Side-chain changes in a minibinder against a Bacillaceae restriction endonuclease

The starting design is a helical minibinder of 84 residues that rests its third, fourth and fifth helices against a largely helical surface of a Bacillaceae restriction endonuclease. All structures and effects described here come from calculation, with no experimental measurement.

Target sequence: MGTCELSEREEVEPTVHHLLPKEMGGTFGATANLCIPCHKQIHALYKNAEIAARLTTIPELKEDAQLFRFIKWIRKQPPTKLIKIKKSNDRKRKR

Starting binder sequence: MSLKEVIELALKVAGEASEEYAEDLEAAIERESPNEFMTVLMEFLQEYPDGSEDESEEEFYQYYWSIFNELMANDEFFEALERQ

This is the structural model for those sequences.
Amino acid sequence: MGTCELSEREEVEPTVHHLLPKEMGGTFGATANLCIPCHKQIHALYKNAEIAARLTTIPELKEDAQLFRFIKWIRKQPPTKLIKIKKSNDRKRKR
Amino acid sequence: MSLKEVIELALKVAGEASEEYAEDLEAAIERESPNEFMTVLMEFLQEYPDGSEDESEEEFYQYYWSIFNELMANDEFFEALERQ
């Protein structure tokens, strides 16, 4: 458990986000620990090329208009409420 | 558009996509809870596979990500989220 560097929620499962995406050459570069929803939302909104062009720091991510609204919302959520990326297999029936 | 109207539009679209999540989304509408609705929708969207090889699966989830993001961008809906 840790603190999300984007939403600043505490006691969340951290995931490692490469600030310059690995596909764009960031494999050994700076990283941030993000909760799962924040990590997924960045990649849902932006492709790696756009992240590399303008969203390579936490301040840039926080100032992005779409992420700003998302962060305000997710910050109000308890750390366990939006917790599962590890498949809701009980809800998603095996095909 | 009122909060209720925005939620009803999103439920209509989400219900077309996933029968399993439609019940939870309908419950959020009955409770008039934008926060619960977005929580359930985010749970559904988190099943989106990273780097999916299947183009139709990618289009399927991108459609619902766009709905999530349109709701977040809607000023009336976002103000309702902030009140929760």

Binder Met38, Met42, Phe68, Met72 and Leu81 cover a hydrophobic patch formed by target Phe70, Trp73 and Leu82. Around it, binder Asp50, Asp75 and Glu82 form salt bridges with target Lys40, Arg69 and Lys72, respectively. This design is the first baseline, and each favored design replaces the baseline in turn.

With Asn35→Trp + Leu81→Tyr, predicted affinity falls sharply. In the baseline, binder Asn35 hydrogen-bonds to target Trp73 and Gln77, and binder Leu81 lies against the same tryptophan. The new design cannot be placed reliably, so crowding by the larger rings is only a plausible explanation.

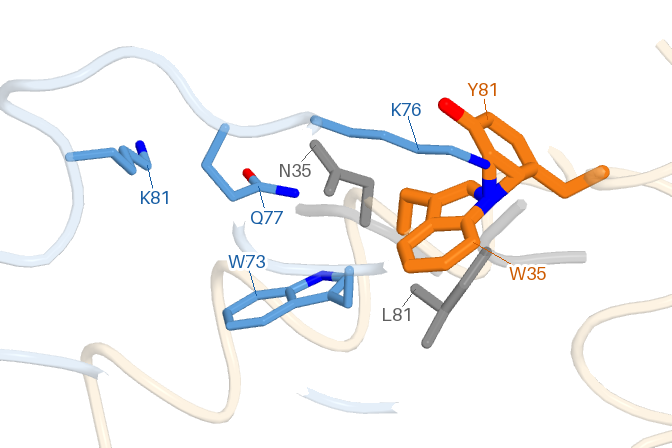
Asn35→Trp + Leu81→Tyr near target Trp73 and Gln77, with old side chains gray, new ones orange and target residues blue. These views use one predicted model apiece and draw its polar contacts as dashes; some don't hold up in repeat predictions, and the text doesn't count them.

Gln46→Asn + Phe78→Leu + Leu81→Ile is disfavored by the calculation. Binder Gln46 only grazes the target, whereas Phe78 and Leu81 in helix 5 rest on target Arg69, Lys72 and Trp73. Smaller or differently branched side chains may fit there less well, but the binding mode is again uncertain.

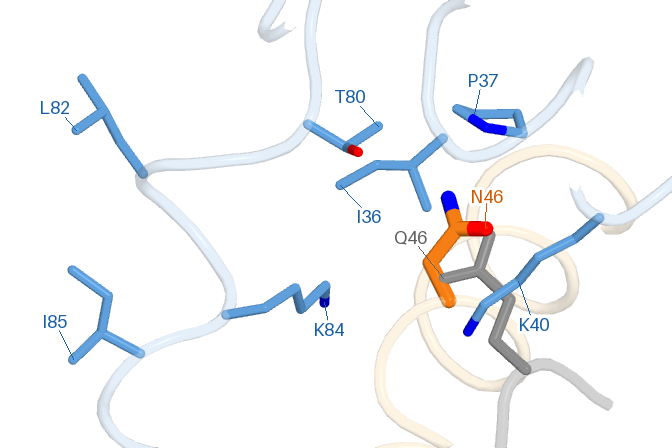
Gln46→Asn beside target Ile36, Pro37, Lys40 and Leu82.

Glu47→Ser + Glu58→Asn + Phe68→Tyr + Asp75→Gly leaves predicted affinity about level. The binder shifts, Tyr68 makes little of the former contact with target Phe70 and Trp73, and Gly75 cannot form the salt bridge to target Arg69. New contacts along helix 3, including Ser47 against target Ile85, may compensate. The starting design remains the baseline.

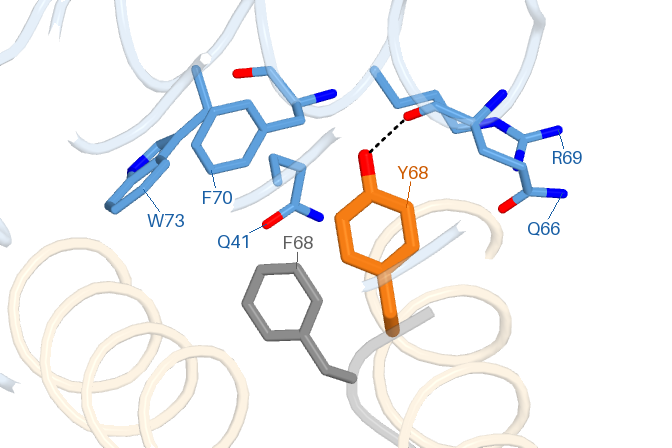
Phe68→Tyr with target Arg69, Phe70 and Trp73.

Gln46→Leu alone raises predicted affinity and gives a new baseline. Where the glutamine in helix 3 made glancing contact, leucine settles against target Pro37, Lys40 and Leu82. A nonpolar side chain presumably suits this site because the proline ring, the leucine and the aliphatic stem of the lysine all offer hydrocarbon surface.

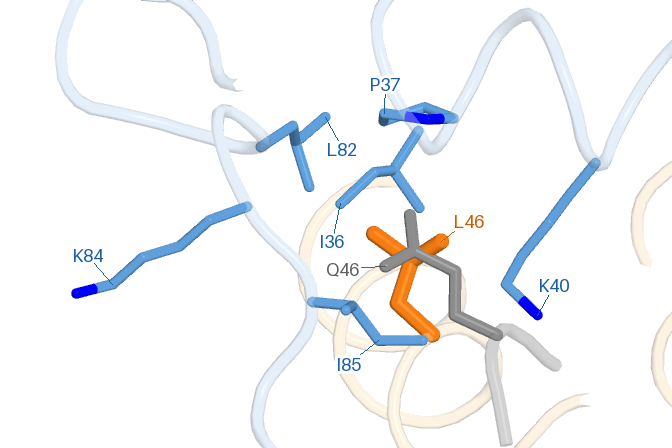
Gln46→Leu among target Pro37, Lys40 and Leu82.

Tyr61→Gly has no appreciable computed effect and is not kept. Neither residue holds a lasting target contact from this position in helix 4, so the ring appears dispensable.

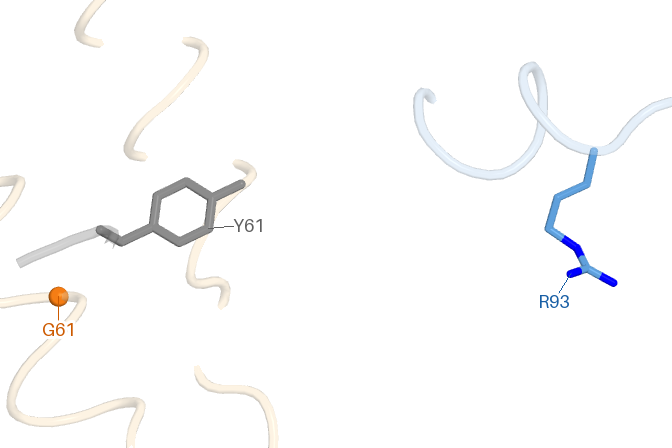
Tyr61→Gly with target Arg93.

The calculation strongly disfavors Leu46→Glu + Phe60→Met + Asn69→Thr + Phe78→Trp. Binder Thr69 and Trp78 keep their predecessors' partners, and position 60 stays out of contact. Glu46 hydrogen-bonds to target Thr80 but gives up the packing on target Lys40 and Leu82. The binder also shifts, losing its backbone hydrogen bonds from Ala73 and Glu82. A charge at the nonpolar site is a likely contributor, though it is not isolated.

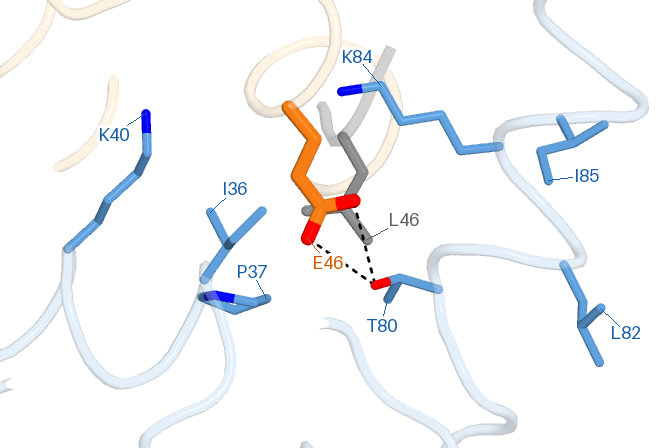
Leu46→Glu near target Pro37, Lys40, Thr80 and Leu82.

Predicted affinity hardly moves with Thr39→Ser + Glu47→Asp + Trp65→Gln, and the baseline stands. Binder Ser39 preserves the threonine's hydrogen bond to target Gln77, and Asp47 gains a salt bridge to target Arg91. Binder Gln65 hydrogen-bonds to target Gln41, but both it and Leu46 lose their packing against target Lys40. Gains and losses may cancel.

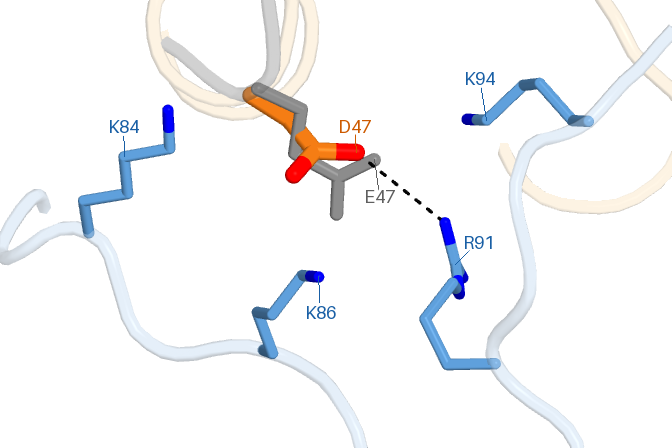
Glu47→Asp with target Lys84, Lys86 and Arg91.

Glu43→Gln + Ala73→Met is favored by the calculation, and both changes enter the baseline. Binder Glu43 scarcely reached the target, whereas the glutamine, whose amide can donate hydrogen bonds, engages the backbone of target Ile83. In helix 4, Met73 keeps the alanine's backbone bond to target Arg69 and adds packing against target Gln66 and Arg69. Either gain could outweigh the lost bond between binder Thr39 and target Gln77.

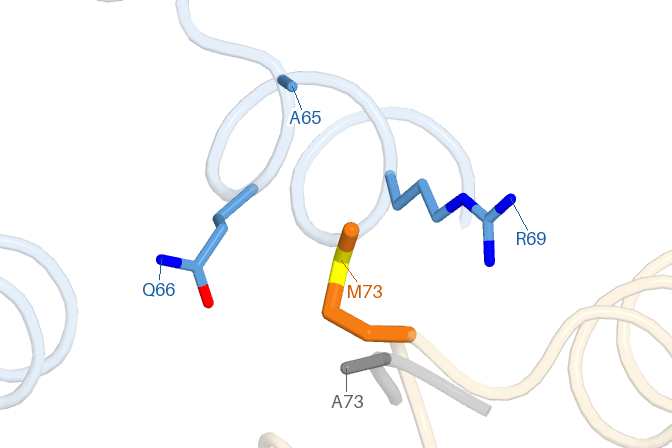
Ala73→Met beside target Ala65, Gln66 and Arg69.

Trp65→Gln on its own is neutral in the calculation and is not adopted. The glutamine loses contact with target Lys40 but, like the tryptophan, hydrogen-bonds to target Gln41 and touches target Ala44. A large aromatic ring therefore seems unnecessary here.

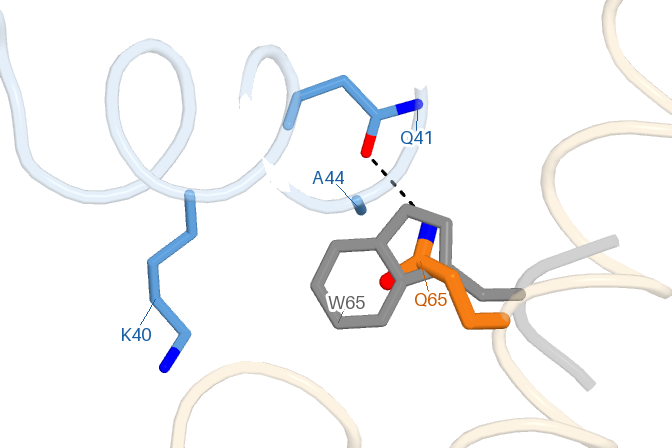
Trp65→Gln with target Lys40, Gln41 and Ala44.

For Glu47→Asp + Phe60→Leu + Trp65→Gln + Ala80→Arg, predicted affinity rises, and the whole set is carried forward. Binder Gln65 behaves as before, Asp47 only brushes target Ile83 and Ile85, and positions 60 and 80 stay clear of the target. Elsewhere, binder Met42 gains contact with target Phe70, and binder Phe68 with target Gln41. Since Trp65→Gln was neutral alone, the other changes probably contribute, perhaps indirectly.

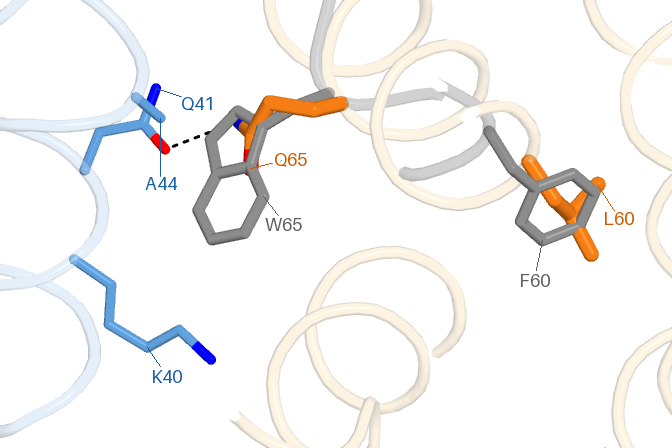
Trp65→Gln and Phe60→Leu with target Lys40, Gln41 and Ala44.

Thr39→Leu + Asn69→Met makes little difference to predicted affinity and is not retained. Binder Leu39 packs against target Trp73, Gln77 and Leu82, which the threonine only skimmed, and Met69 reaches target Gln66 as well as Leu45. However, target Gln41 loses its hydrogen bonds to binder positions 65 and 69. The added packing may merely repay this polar loss.

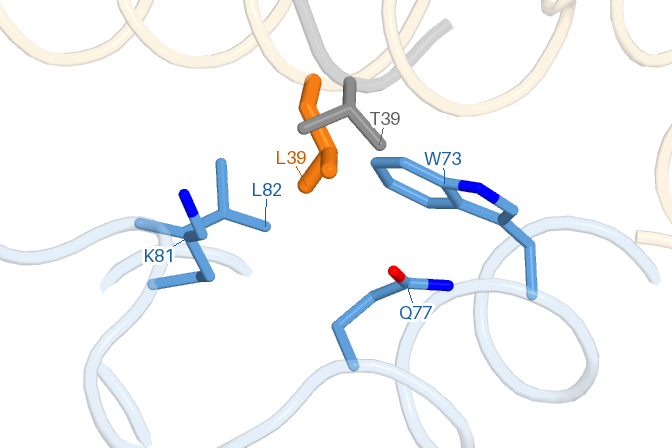
Thr39→Leu beside target Trp73, Gln77 and Leu82.

Tyr61→Trp + Leu81→Phe brings a large fall in predicted affinity. Neither new ring holds a target contact, so the leucine's packing on target Trp73 disappears. Binder Asn35 also loses its bond to target Gln77, and binder Met73 and Phe78 loosen their hold on target Arg69. Position 61 tolerated glycine, which makes position 81 the likelier cause, although added bulk at 61 cannot be excluded.

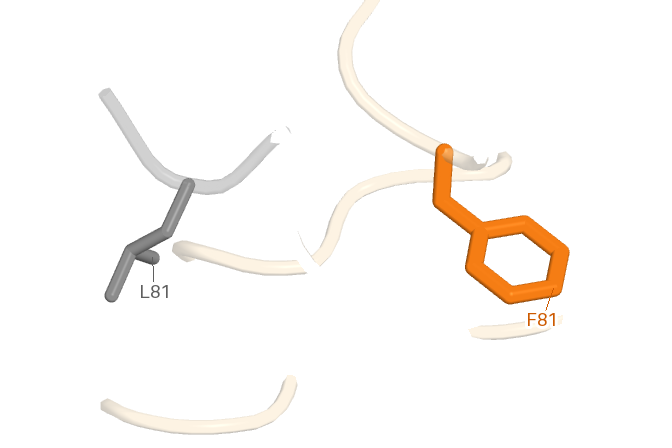
Leu81→Phe with the old binder laid onto the new pose, and no target residue near enough to draw.

The calculation favors Glu19→Pro + Glu30→Arg + Thr39→Ser, which becomes the baseline. Binder positions 19, in a loop, and 30, in helix 2, have no lasting target contact before or after. Ser39, like the threonine, only skims target Trp73, Gln77 and Leu82. The contacts do not explain the gain, though proline might stiffen the loop.

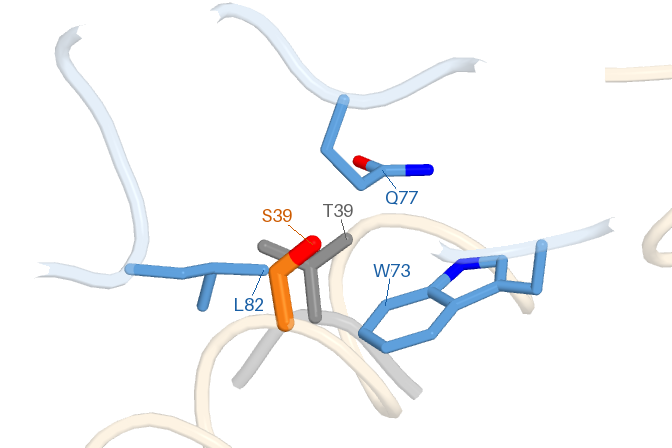
Thr39→Ser near target Trp73, Gln77 and Leu82.

Glu8→Ser + Gln62→Asn + Ser66→Ile lowers predicted affinity. These positions in binder helices 1 and 4 hold no target contact in either design, so the interface offers no explanation. Serine and asparagine form helices less readily than the residues they replace, which may matter.

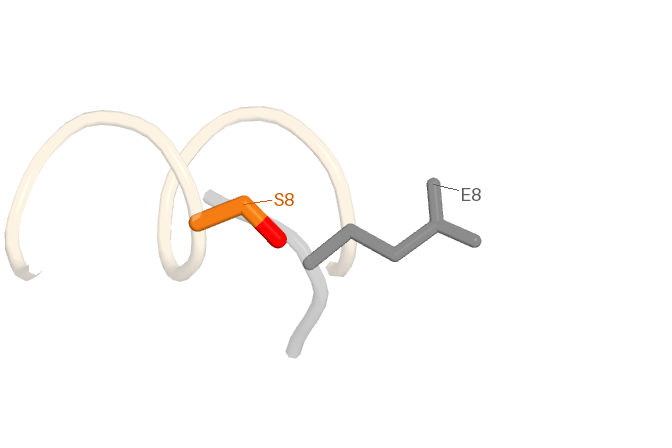
Glu8→Ser with the old binder laid onto the new pose, and no target residue within drawing range.

Met38→Arg is heavily disfavored by the calculation. The methionine in helix 3 lies against target Trp73, and with arginine no dependable binding mode emerges. A charge is probably costly to bury here, especially against a target surface already rich in lysine and arginine.

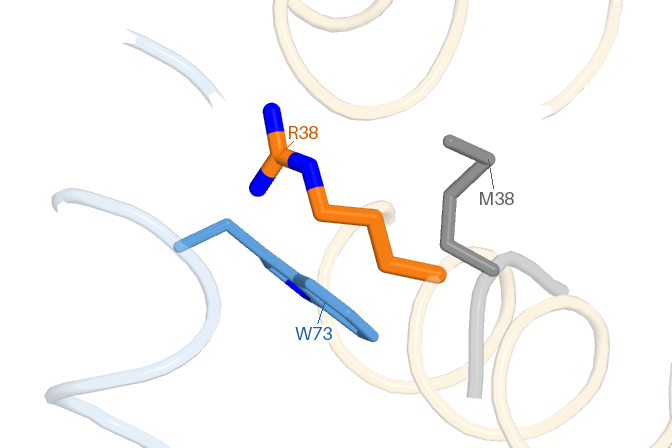
Met38→Arg laid onto the earlier design's pose, beside target Trp73.

With Met42→Glu + Leu46→His, predicted affinity falls steeply. Binder Glu42 still touches target Trp73 but loses the methionine's contacts with target Phe70 and Leu82. His46 reaches target Ile83 and makes a backbone hydrogen bond to target Lys40, yet abandons target Pro37 and Leu82. The salt bridge from binder Asp50 to target Lys84 also breaks. Polar groups appear poorly suited to this nonpolar stretch, although the two changes cannot be separated.

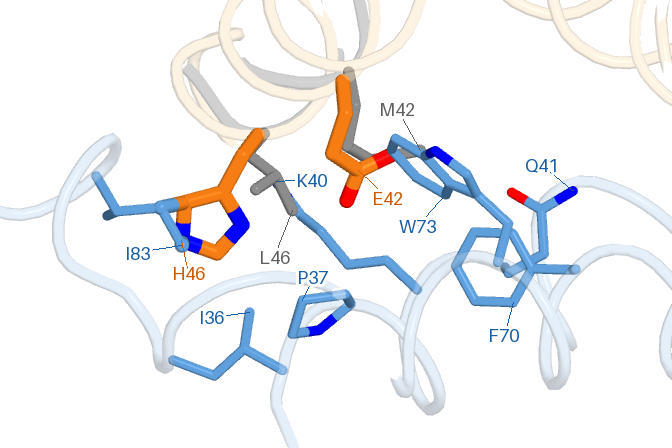
Leu46→His and Met42→Glu among target Ile36, Pro37, Lys40, Phe70 and Trp73.

The best design overall is thus the baseline reached with Glu19→Pro + Glu30→Arg + Thr39→Ser. It also carries Glu43→Gln + Gln46→Leu + Glu47→Asp + Phe60→Leu + Trp65→Gln + Ala73→Met + Ala80→Arg. Its interface is modelled with confidence, and its predicted affinity is far above that of the starting design.

Final binder sequence: MSLKEVIELALKVAGEASPEYAEDLEAAIRRESPNEFMSVLMQFLLDYPDGSEDESEEELYQYYQSIFNELMMNDEFFERLERQ

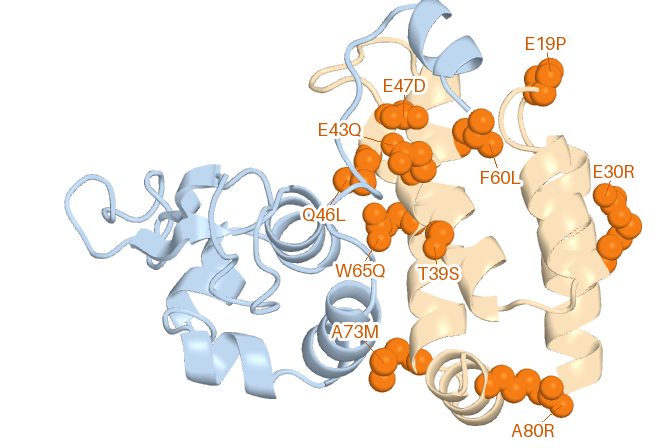
The final complex, with the target pale blue, the binder pale orange and side chains that differ from the start as orange spheres.

Against this target, the predictions favor a hydrophobic center, with binder Met38, Met42, Phe68, Met72 and Leu81 covering target Phe70 and Trp73. They favor extending it with Leu46 against target Pro37, Lys40 and Leu82, and probably with Met73 against target Gln66 and Arg69, beside binder Phe78. Around the center, the best model uses amides at binder positions 35, 43, 65 and 69 for hydrogen bonds, and acids at 50, 75 and 82 to meet the target's basic residues. Binder positions 39 and 65 appear tolerant. The calculation argues against arginine at binder position 38 and, less certainly because the changes came in combination, against polar residues at 42 and 46 and aromatic rings at 35 and 81.